# Antibody variants against Dmd

A phenylalanine on one strand of the target, Dmd, is the landmark of this binding site. Around it lie an isoleucine, tyrosines, a lysine-bearing loop and one face of a helix. The binder is an antibody Fv with a heavy chain (HC) and a light chain (LC). Every structure and binding outcome here is predicted by computer, and none is measured.

Target sequence: MKTKKEIKEQRKELKDSATSVSLVKKGDKRIASPSRICSLCGQQLSGMNYTKGKALSKVNHFHLQYSKYIYFDICADINNCYKNLRKRGEMD

Starting design: VH: QVQLVQSGAEVKKPGASVKVSCKASGYTFIFSIINWMRQAPGQGLEWMGWIVPLTGSPTYADKFQGRVTFTLDTSISTAYMELSRLRSDDTAVYYCARSDFRFPLMDYWGQGTLVTVSS VL: DVVMTQSPLSLPVTLGQPASISCRSSQSLVNSNGKNFLHWYLQKPGQSPQLLIYLASNRFSGVPDRFSGSGSGTDFTLKISRVEAEDVGVYYCMQAEEPPFTFGQGTKLEIK

A model of the two together, with the target as the first chain:
Amino acid sequence: MKTKKEIKEQRKELKDSATSVSLVKKGDKRIASPSRICSLCGQQLSGMNYTKGKALSKVNHFHLQYSKYIYFDICADINNCYKNLRKRGEMD
Amino acid sequence: QVQLVQSGAEVKKPGASVKVSCKASGYTFIFSIINWMRQAPGQGLEWMGWIVPLTGSPTYADKFQGRVTFTLDTSISTAYMELSRLRSDDTAVYYCARSDFRFPLMDYWGQGTLVTVSS
Amino acid sequence: DVVMTQSPLSLPVTLGQPASISCRSSQSLVNSNGKNFLHWYLQKPGQSPQLLIYLASNRFSGVPDRFSGSGSGTDFTLKISRVEAEDVGVYYCMQAEEPPFTFGQGTKLEIK
């Protein structure tokens, strides 16, 4: 069972160790993938723009870049992580 | 103290499978990457691929695609490599090594696991 | 795949003398940030490899300052200013710019 303290510390460590951190707003069409998922809570962060057949951000999130081949995404709002983890039975 | 401890040596027949374990300690397992390499007797090192514990996502070198599987048990900080349809030229010492997210840097290595494939 | 070519493949050295190992890649190892994704490892007899130098020129923690790395692009050099008995083993360069990550053939350093 995960705690709020654990999630807060994990988010801090991921952001602090990233080479770059980008805030991606809901509605942003400049993203490469329609399949972004929050690494901490599993929230779907992007999807397909059916009108243009291109990827679209569906949730405010941080895009964490570490290297050419390693990226992670996390929800911008930590409370969204708490909510989703509770729904999954992984947090009280 | 970072440490990677691998399972013991294995003897296999051609066509069988082998599964090697790699238990990590001394660091936060999900904040790095586990690479797998092998070294045939008297030969150099060959990268087989890696797995990202945070996401569970594996990447395989093309040479091993379809024969190798990387898995994890994060509850015990352990990575696994399974190689199927073994051939005699798969005889090698298999290594795990951890890597920083920012660049593939194999800073700490397991002790190696000898896998011998003989008829 | 990126081919890594080391020279020499065999390096007998008198104790206390300098040693130099060359590593050449088939393509540039410079990433978009200007860093050279080239690492050096030592495999002592009967042991697993251990990291010596990362990103061409940075010594890993605990590595003596008699080890140094230099070079850029496709040409890299590992130097040992004064070889000690504990330096015996096989030295590998590895490129980490382009998967599959690849190693040189190895340079076996021995004491004369």

Residues are numbered sequentially along each chain, not by an antibody scheme. Each variant is made from, and compared with, the working design, meaning the best one so far.

## The heavy-chain loops

What does HC Leu54→Phe + HC Thr55→Met do in CDR-H2?

Result: Computed binding goes down, and the starting design stays. HC Leu54 rests against Dmd Leu14, Ser39 and Phe72, and HC Thr55 also meets that phenylalanine. The larger replacements may crowd this patch, but the variant cannot be placed reliably on the target, and neither mutation can be blamed alone.

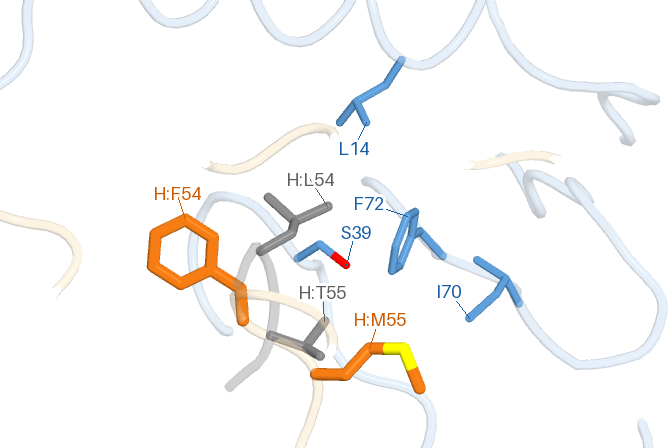
HC Leu54→Phe + HC Thr55→Met laid onto the earlier design's pose near Dmd Leu14, Ser39, Ile70 and Phe72, with old side chains gray, new ones orange and target residues blue. In every panel, a dashed line is a polar contact in that particular model; the text follows the consensus of the predictions, so the two can differ.

How does HC Phe101→Tyr + HC Arg102→Tyr fare in CDR-H3?

Result: It scores far below the working design and is dropped. HC Phe101 nestles against Dmd Tyr66, Ile70 and Phe72 while its backbone hydrogen-bonds to Dmd Ser67, and HC Arg102 leans on Dmd Tyr66. The variant yields no trustworthy bound structure. A hydroxyl at HC 101 could be costly in such nonpolar surroundings, though the second tyrosine may also contribute.

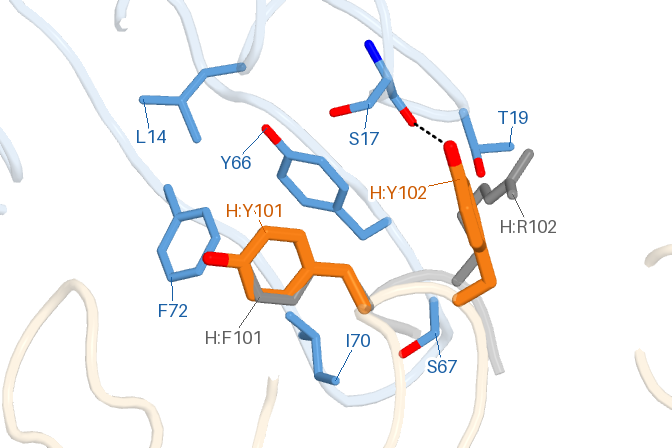
HC Phe101→Tyr + HC Arg102→Tyr, with Dmd residues including Tyr66, Ser67, Ile70 and Phe72.

What follows from HC Ser32→Arg in CDR-H1?

Result: The modelled interaction gets stronger, and the arginine joins the working design. Neither the small serine nor the long, positively charged arginine keeps a stable contact with Dmd in these models, so the contacts do not explain the gain.

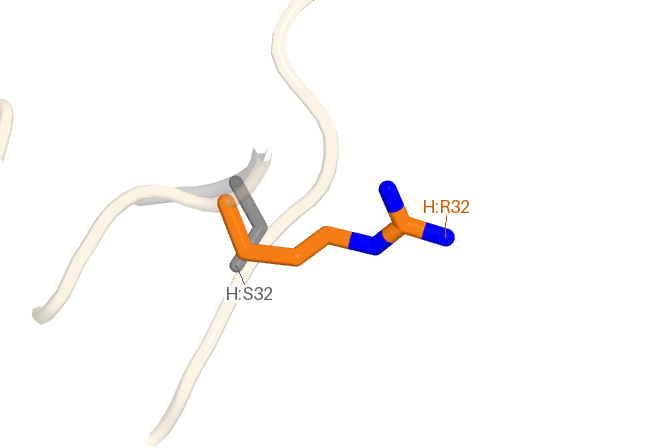
HC Ser32→Arg, with no Dmd residue near enough to be drawn.

What happens with HC Leu54→Tyr in CDR-H2?

Result: Computed binding goes down sharply, so leucine stays. Its fit against Dmd Leu14, Ser39 and Phe72 gives way to a model with no dependable placement. Both variants with a ring at HC 54 lose ground, which suggests that this spot suits a compact aliphatic side chain better than a bulky aromatic one.

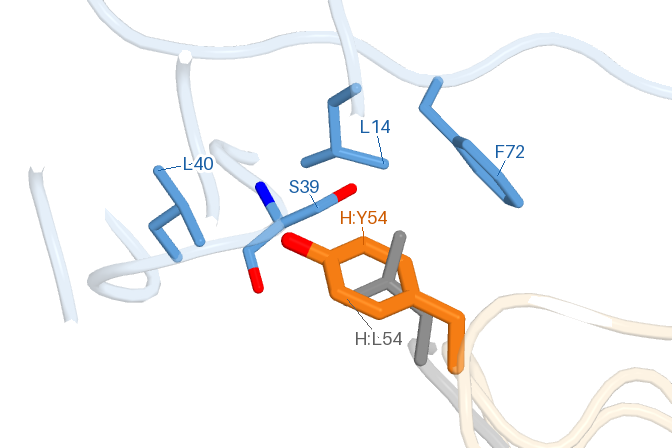
HC Leu54→Tyr beside Dmd Leu14, Ser39, Leu40 and Phe72.

How does HC Phe101→Trp in CDR-H3 compare?

Result: The variant scores below the working design and is set aside. Tryptophan still lies against Dmd Tyr66, Ile70 and Phe72 and also reaches Dmd Leu14. However, the backbone hydrogen bond to Dmd Ser67 disappears, and HC Phe31 loses its own contact with Dmd Leu14. The larger ring seems to make room at its neighbours' expense.

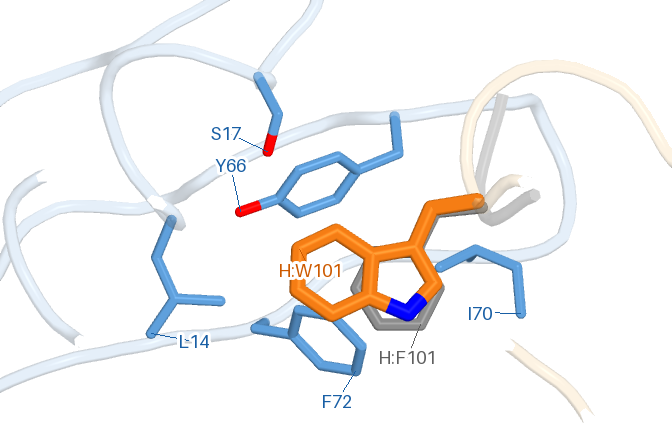
HC Phe101→Trp among Dmd Leu14, Ser17, Tyr66, Ile70 and Phe72.

## CDR-L3 and CDR-H3

What is the effect of LC Pro99→Leu in CDR-L3?

Result: Computed binding goes up, and the mutation is carried forward with HC Arg32. Proline sits against Dmd Tyr69. Leucine keeps that contact and adds a hydrogen bond from its own backbone to the tyrosine, which HC Trp50 now touches as well. Proline has no backbone NH and restricts loop shape, so replacing it plausibly supplies a donor and lets the loop settle.

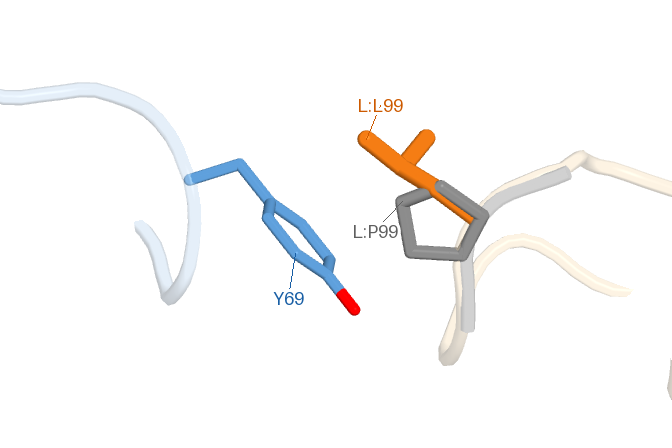
LC Pro99→Leu next to Dmd Tyr69.

Where does HC Phe101→Asn in CDR-H3 rank?

Result: The modelled interaction gets much weaker, and phenylalanine is retained. Asparagine has the same partners, Dmd Tyr66, Ile70 and Phe72, and the same backbone hydrogen bond to Dmd Ser67. Elsewhere, HC Ile30 loses its packing against Dmd Gln10. A small polar amide probably fills this hydrophobic patch poorly and pays a price for shedding water.

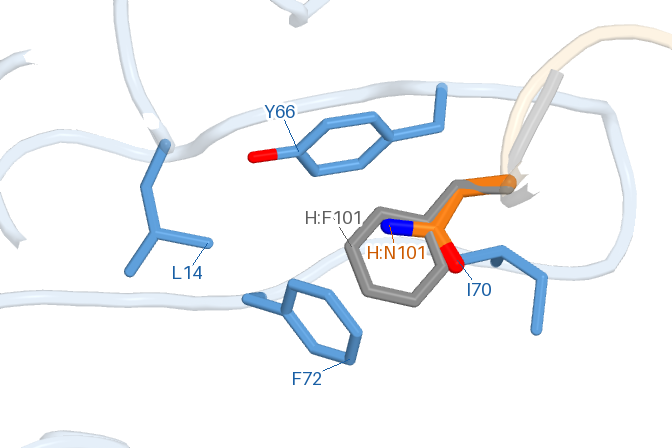
HC Phe101→Asn with Dmd Leu14, Tyr66, Ile70 and Phe72.

What about HC Phe101→His?

Result: Computed binding goes down, leaving the working design unchanged. Histidine preserves the packing against Dmd Tyr66, Ile70 and Phe72 and the backbone bond to Dmd Ser67, so the contacts alone do not account for the loss. Its smaller, more polar ring may be a partial substitute for phenylalanine, which would fit a milder drop than with asparagine.

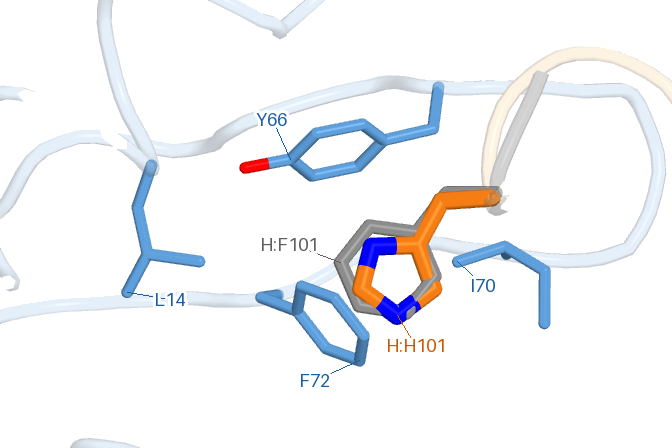
HC Phe101→His with Dmd Leu14, Tyr66, Ile70 and Phe72.

What does LC Glu97→Asp do in CDR-L3?

Result: Computed binding holds about level, and glutamate stays. Glutamate forms a salt bridge with Dmd Lys68, whereas aspartate, one carbon shorter, only grazes Dmd Lys68 and Tyr69. This particular bridge appears to add little, perhaps because a nearby negative charge serves about as well.

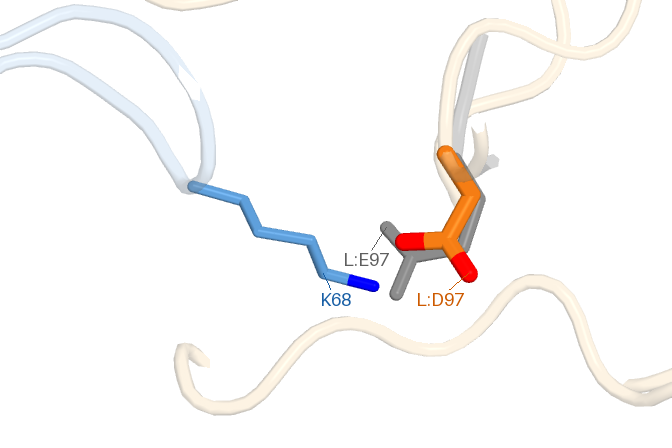
LC Glu97→Asp near Dmd Lys68.

How does HC Arg102→His fare in CDR-H3?

Result: It scores about even with the working design and is not adopted. Like arginine, histidine lies against Dmd Tyr66, and it adds a hydrogen bond to the backbone of Dmd Ser17. Such a bond may bring no net benefit when it simply replaces one made to water.

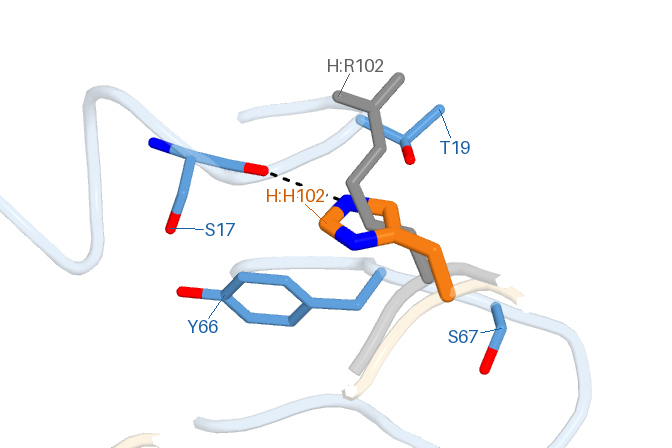
HC Arg102→His beside Dmd Ser17, Thr19, Tyr66 and Ser67.

## CDR-H1 and the surrounding loops

What comes of HC Phe31→Leu + HC Pro104→Leu, in CDR-H1 and CDR-H3?

Result: The modelled interaction gets stronger, and both mutations enter the working design. HC Phe31 lies along the Dmd helix at Gln10, Glu13 and Leu14, and leucine keeps the contacts with Glu13 and Leu14. HC Pro104 has no lasting target contact, while its replacement just brushes Dmd Ser67 and Ile70.

HC Arg32 also gains a salt bridge with Dmd Glu13. A smaller neighbour might help the arginine reach the helix, or removing proline might relax CDR-H3, but neither mutation is tested alone.

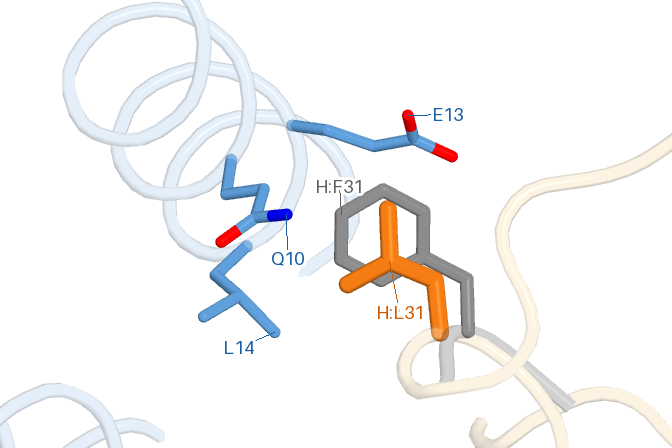
HC Phe31→Leu beside Dmd Gln10, Glu13 and Leu14.

What happens with HC Arg102→Asn in CDR-H3?

Result: Computed binding is essentially unchanged, so arginine remains. In the current working design it only skims Dmd Ser17, Thr19, Tyr66 and Ser67. Asparagine rests on Dmd Tyr66 and hydrogen-bonds to Dmd Thr19 and the backbone of Dmd Ser17, but the bridge between HC Arg32 and Dmd Glu13 is lost. The gains and the loss may cancel.

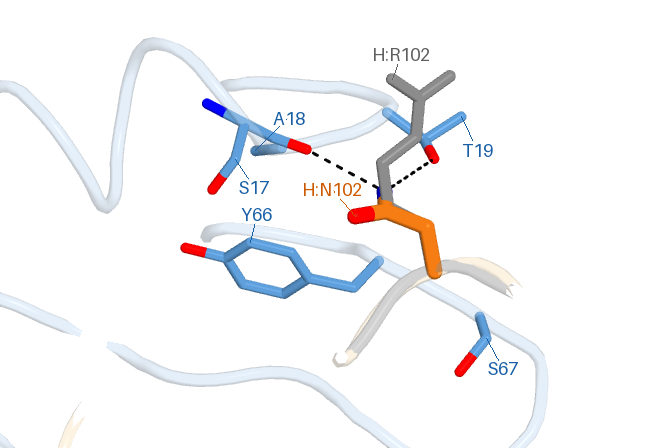
HC Arg102→Asn with Dmd Ser17, Ala18, Thr19, Tyr66 and Ser67.

How does HC Ile30→Leu in CDR-H1 compare?

Result: The two designs score about the same, and isoleucine is kept. It makes glancing contact with Dmd Gln10 and Leu40, and leucine does so with Gln10 alone. Exchanging similar side chains at such a loosely engaged position probably changes little.

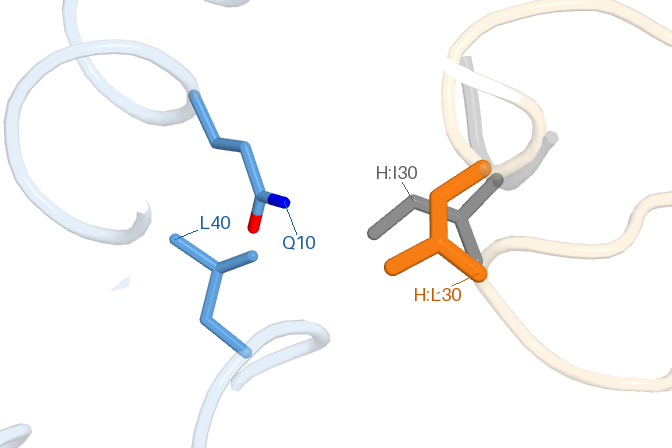
HC Ile30→Leu near Dmd Gln10 and Leu40.

What does HC Thr55→Ser + LC Glu98→Ile do in CDR-H2 and CDR-L3?

Result: The modelled interaction stays about as strong, and neither mutation is taken up. HC Thr55 presses on Dmd Phe72, which serine hardly reaches. LC Glu98 has a salt bridge to Dmd Lys68 and a hydrogen bond to Dmd Tyr69, while isoleucine only brushes them. Meanwhile Dmd Tyr69 gains a hydrogen bond with the backbone of LC Glu97 and packing from LC Phe101, which may offset the losses.

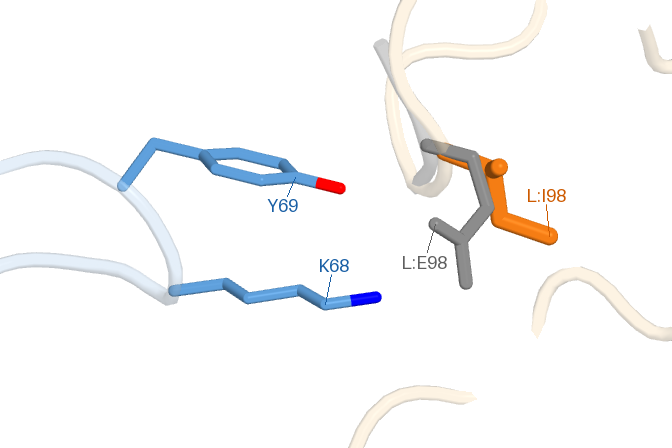
LC Glu98→Ile beside Dmd Lys68 and Tyr69.

What is the effect of HC Leu31→Pro in CDR-H1?

Result: Computed binding goes down, and leucine stays. Leucine touches Dmd Glu13 and Leu14, but proline retains only Glu13. The lost hydrophobic contact is a likely cause, although proline's rigid backbone could also distort the loop.

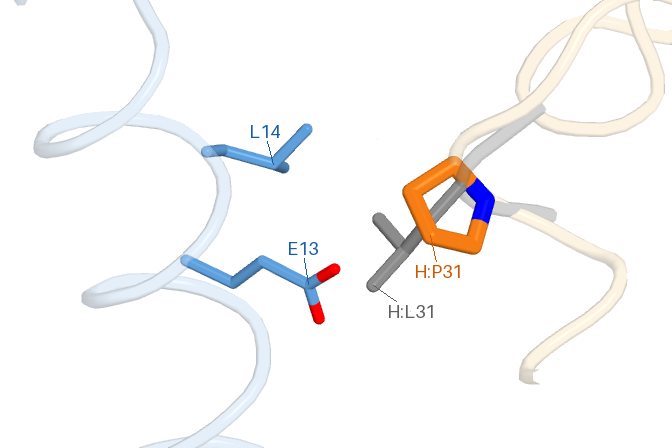
HC Leu31→Pro next to Dmd Glu13 and Leu14.

## The whole interface

The best design overall carries HC Phe31→Leu + HC Ser32→Arg + HC Pro104→Leu + LC Pro99→Leu. It scores far above the starting design in computed binding, and its interface is predicted with confidence.

Final design: VH: QVQLVQSGAEVKKPGASVKVSCKASGYTFILRIINWMRQAPGQGLEWMGWIVPLTGSPTYADKFQGRVTFTLDTSISTAYMELSRLRSDDTAVYYCARSDFRFLLMDYWGQGTLVTVSS VL: DVVMTQSPLSLPVTLGQPASISCRSSQSLVNSNGKNFLHWYLQKPGQSPQLLIYLASNRFSGVPDRFSGSGSGTDFTLKISRVEAEDVGVYYCMQAEELPFTFGQGTKLEIK

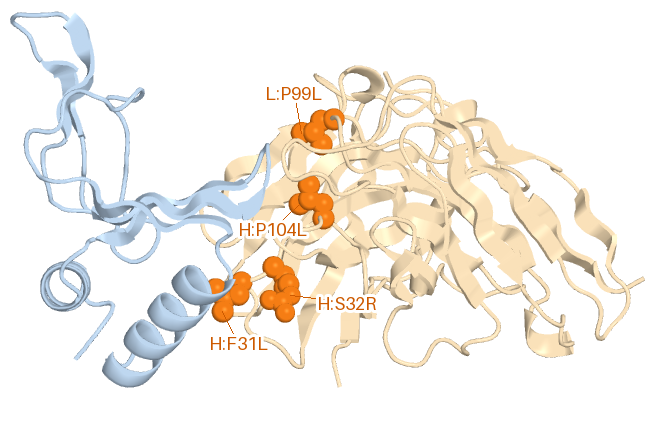
The whole final complex, with Dmd pale blue, the binder pale orange and the side chains that differ from the start as orange spheres.

What does Dmd want from a binder?

The predictions favor a closely fitted hydrophobic core over Dmd Leu14, Tyr66, Ile70 and Phe72. They prefer phenylalanine at HC 101, with its backbone bonded to Dmd Ser67, and leucine at HC 54. HC Ile33, Trp50 and Val52 complete this surface, though no variant tests them.

At the target's helix, the favored arrangement has HC Leu31 against Dmd Leu14 and a positive HC Arg32 paired with Dmd Glu13, accompanied by leucine at HC 104 in CDR-H3. At Dmd Tyr69, the models prefer leucine at LC 99, which offers both packing and a backbone hydrogen bond. LC Glu97 and Glu98 complement Dmd Lys68, yet neither salt bridge looks individually essential. HC 30 accepts leucine, HC 102 accepts histidine or asparagine, and HC 55 accepts serine in the pairing tried, all without a predicted gain.

The predictions argue against aromatic bulk at HC 54, larger or more polar side chains at HC 101, and proline at HC 31 or LC 99.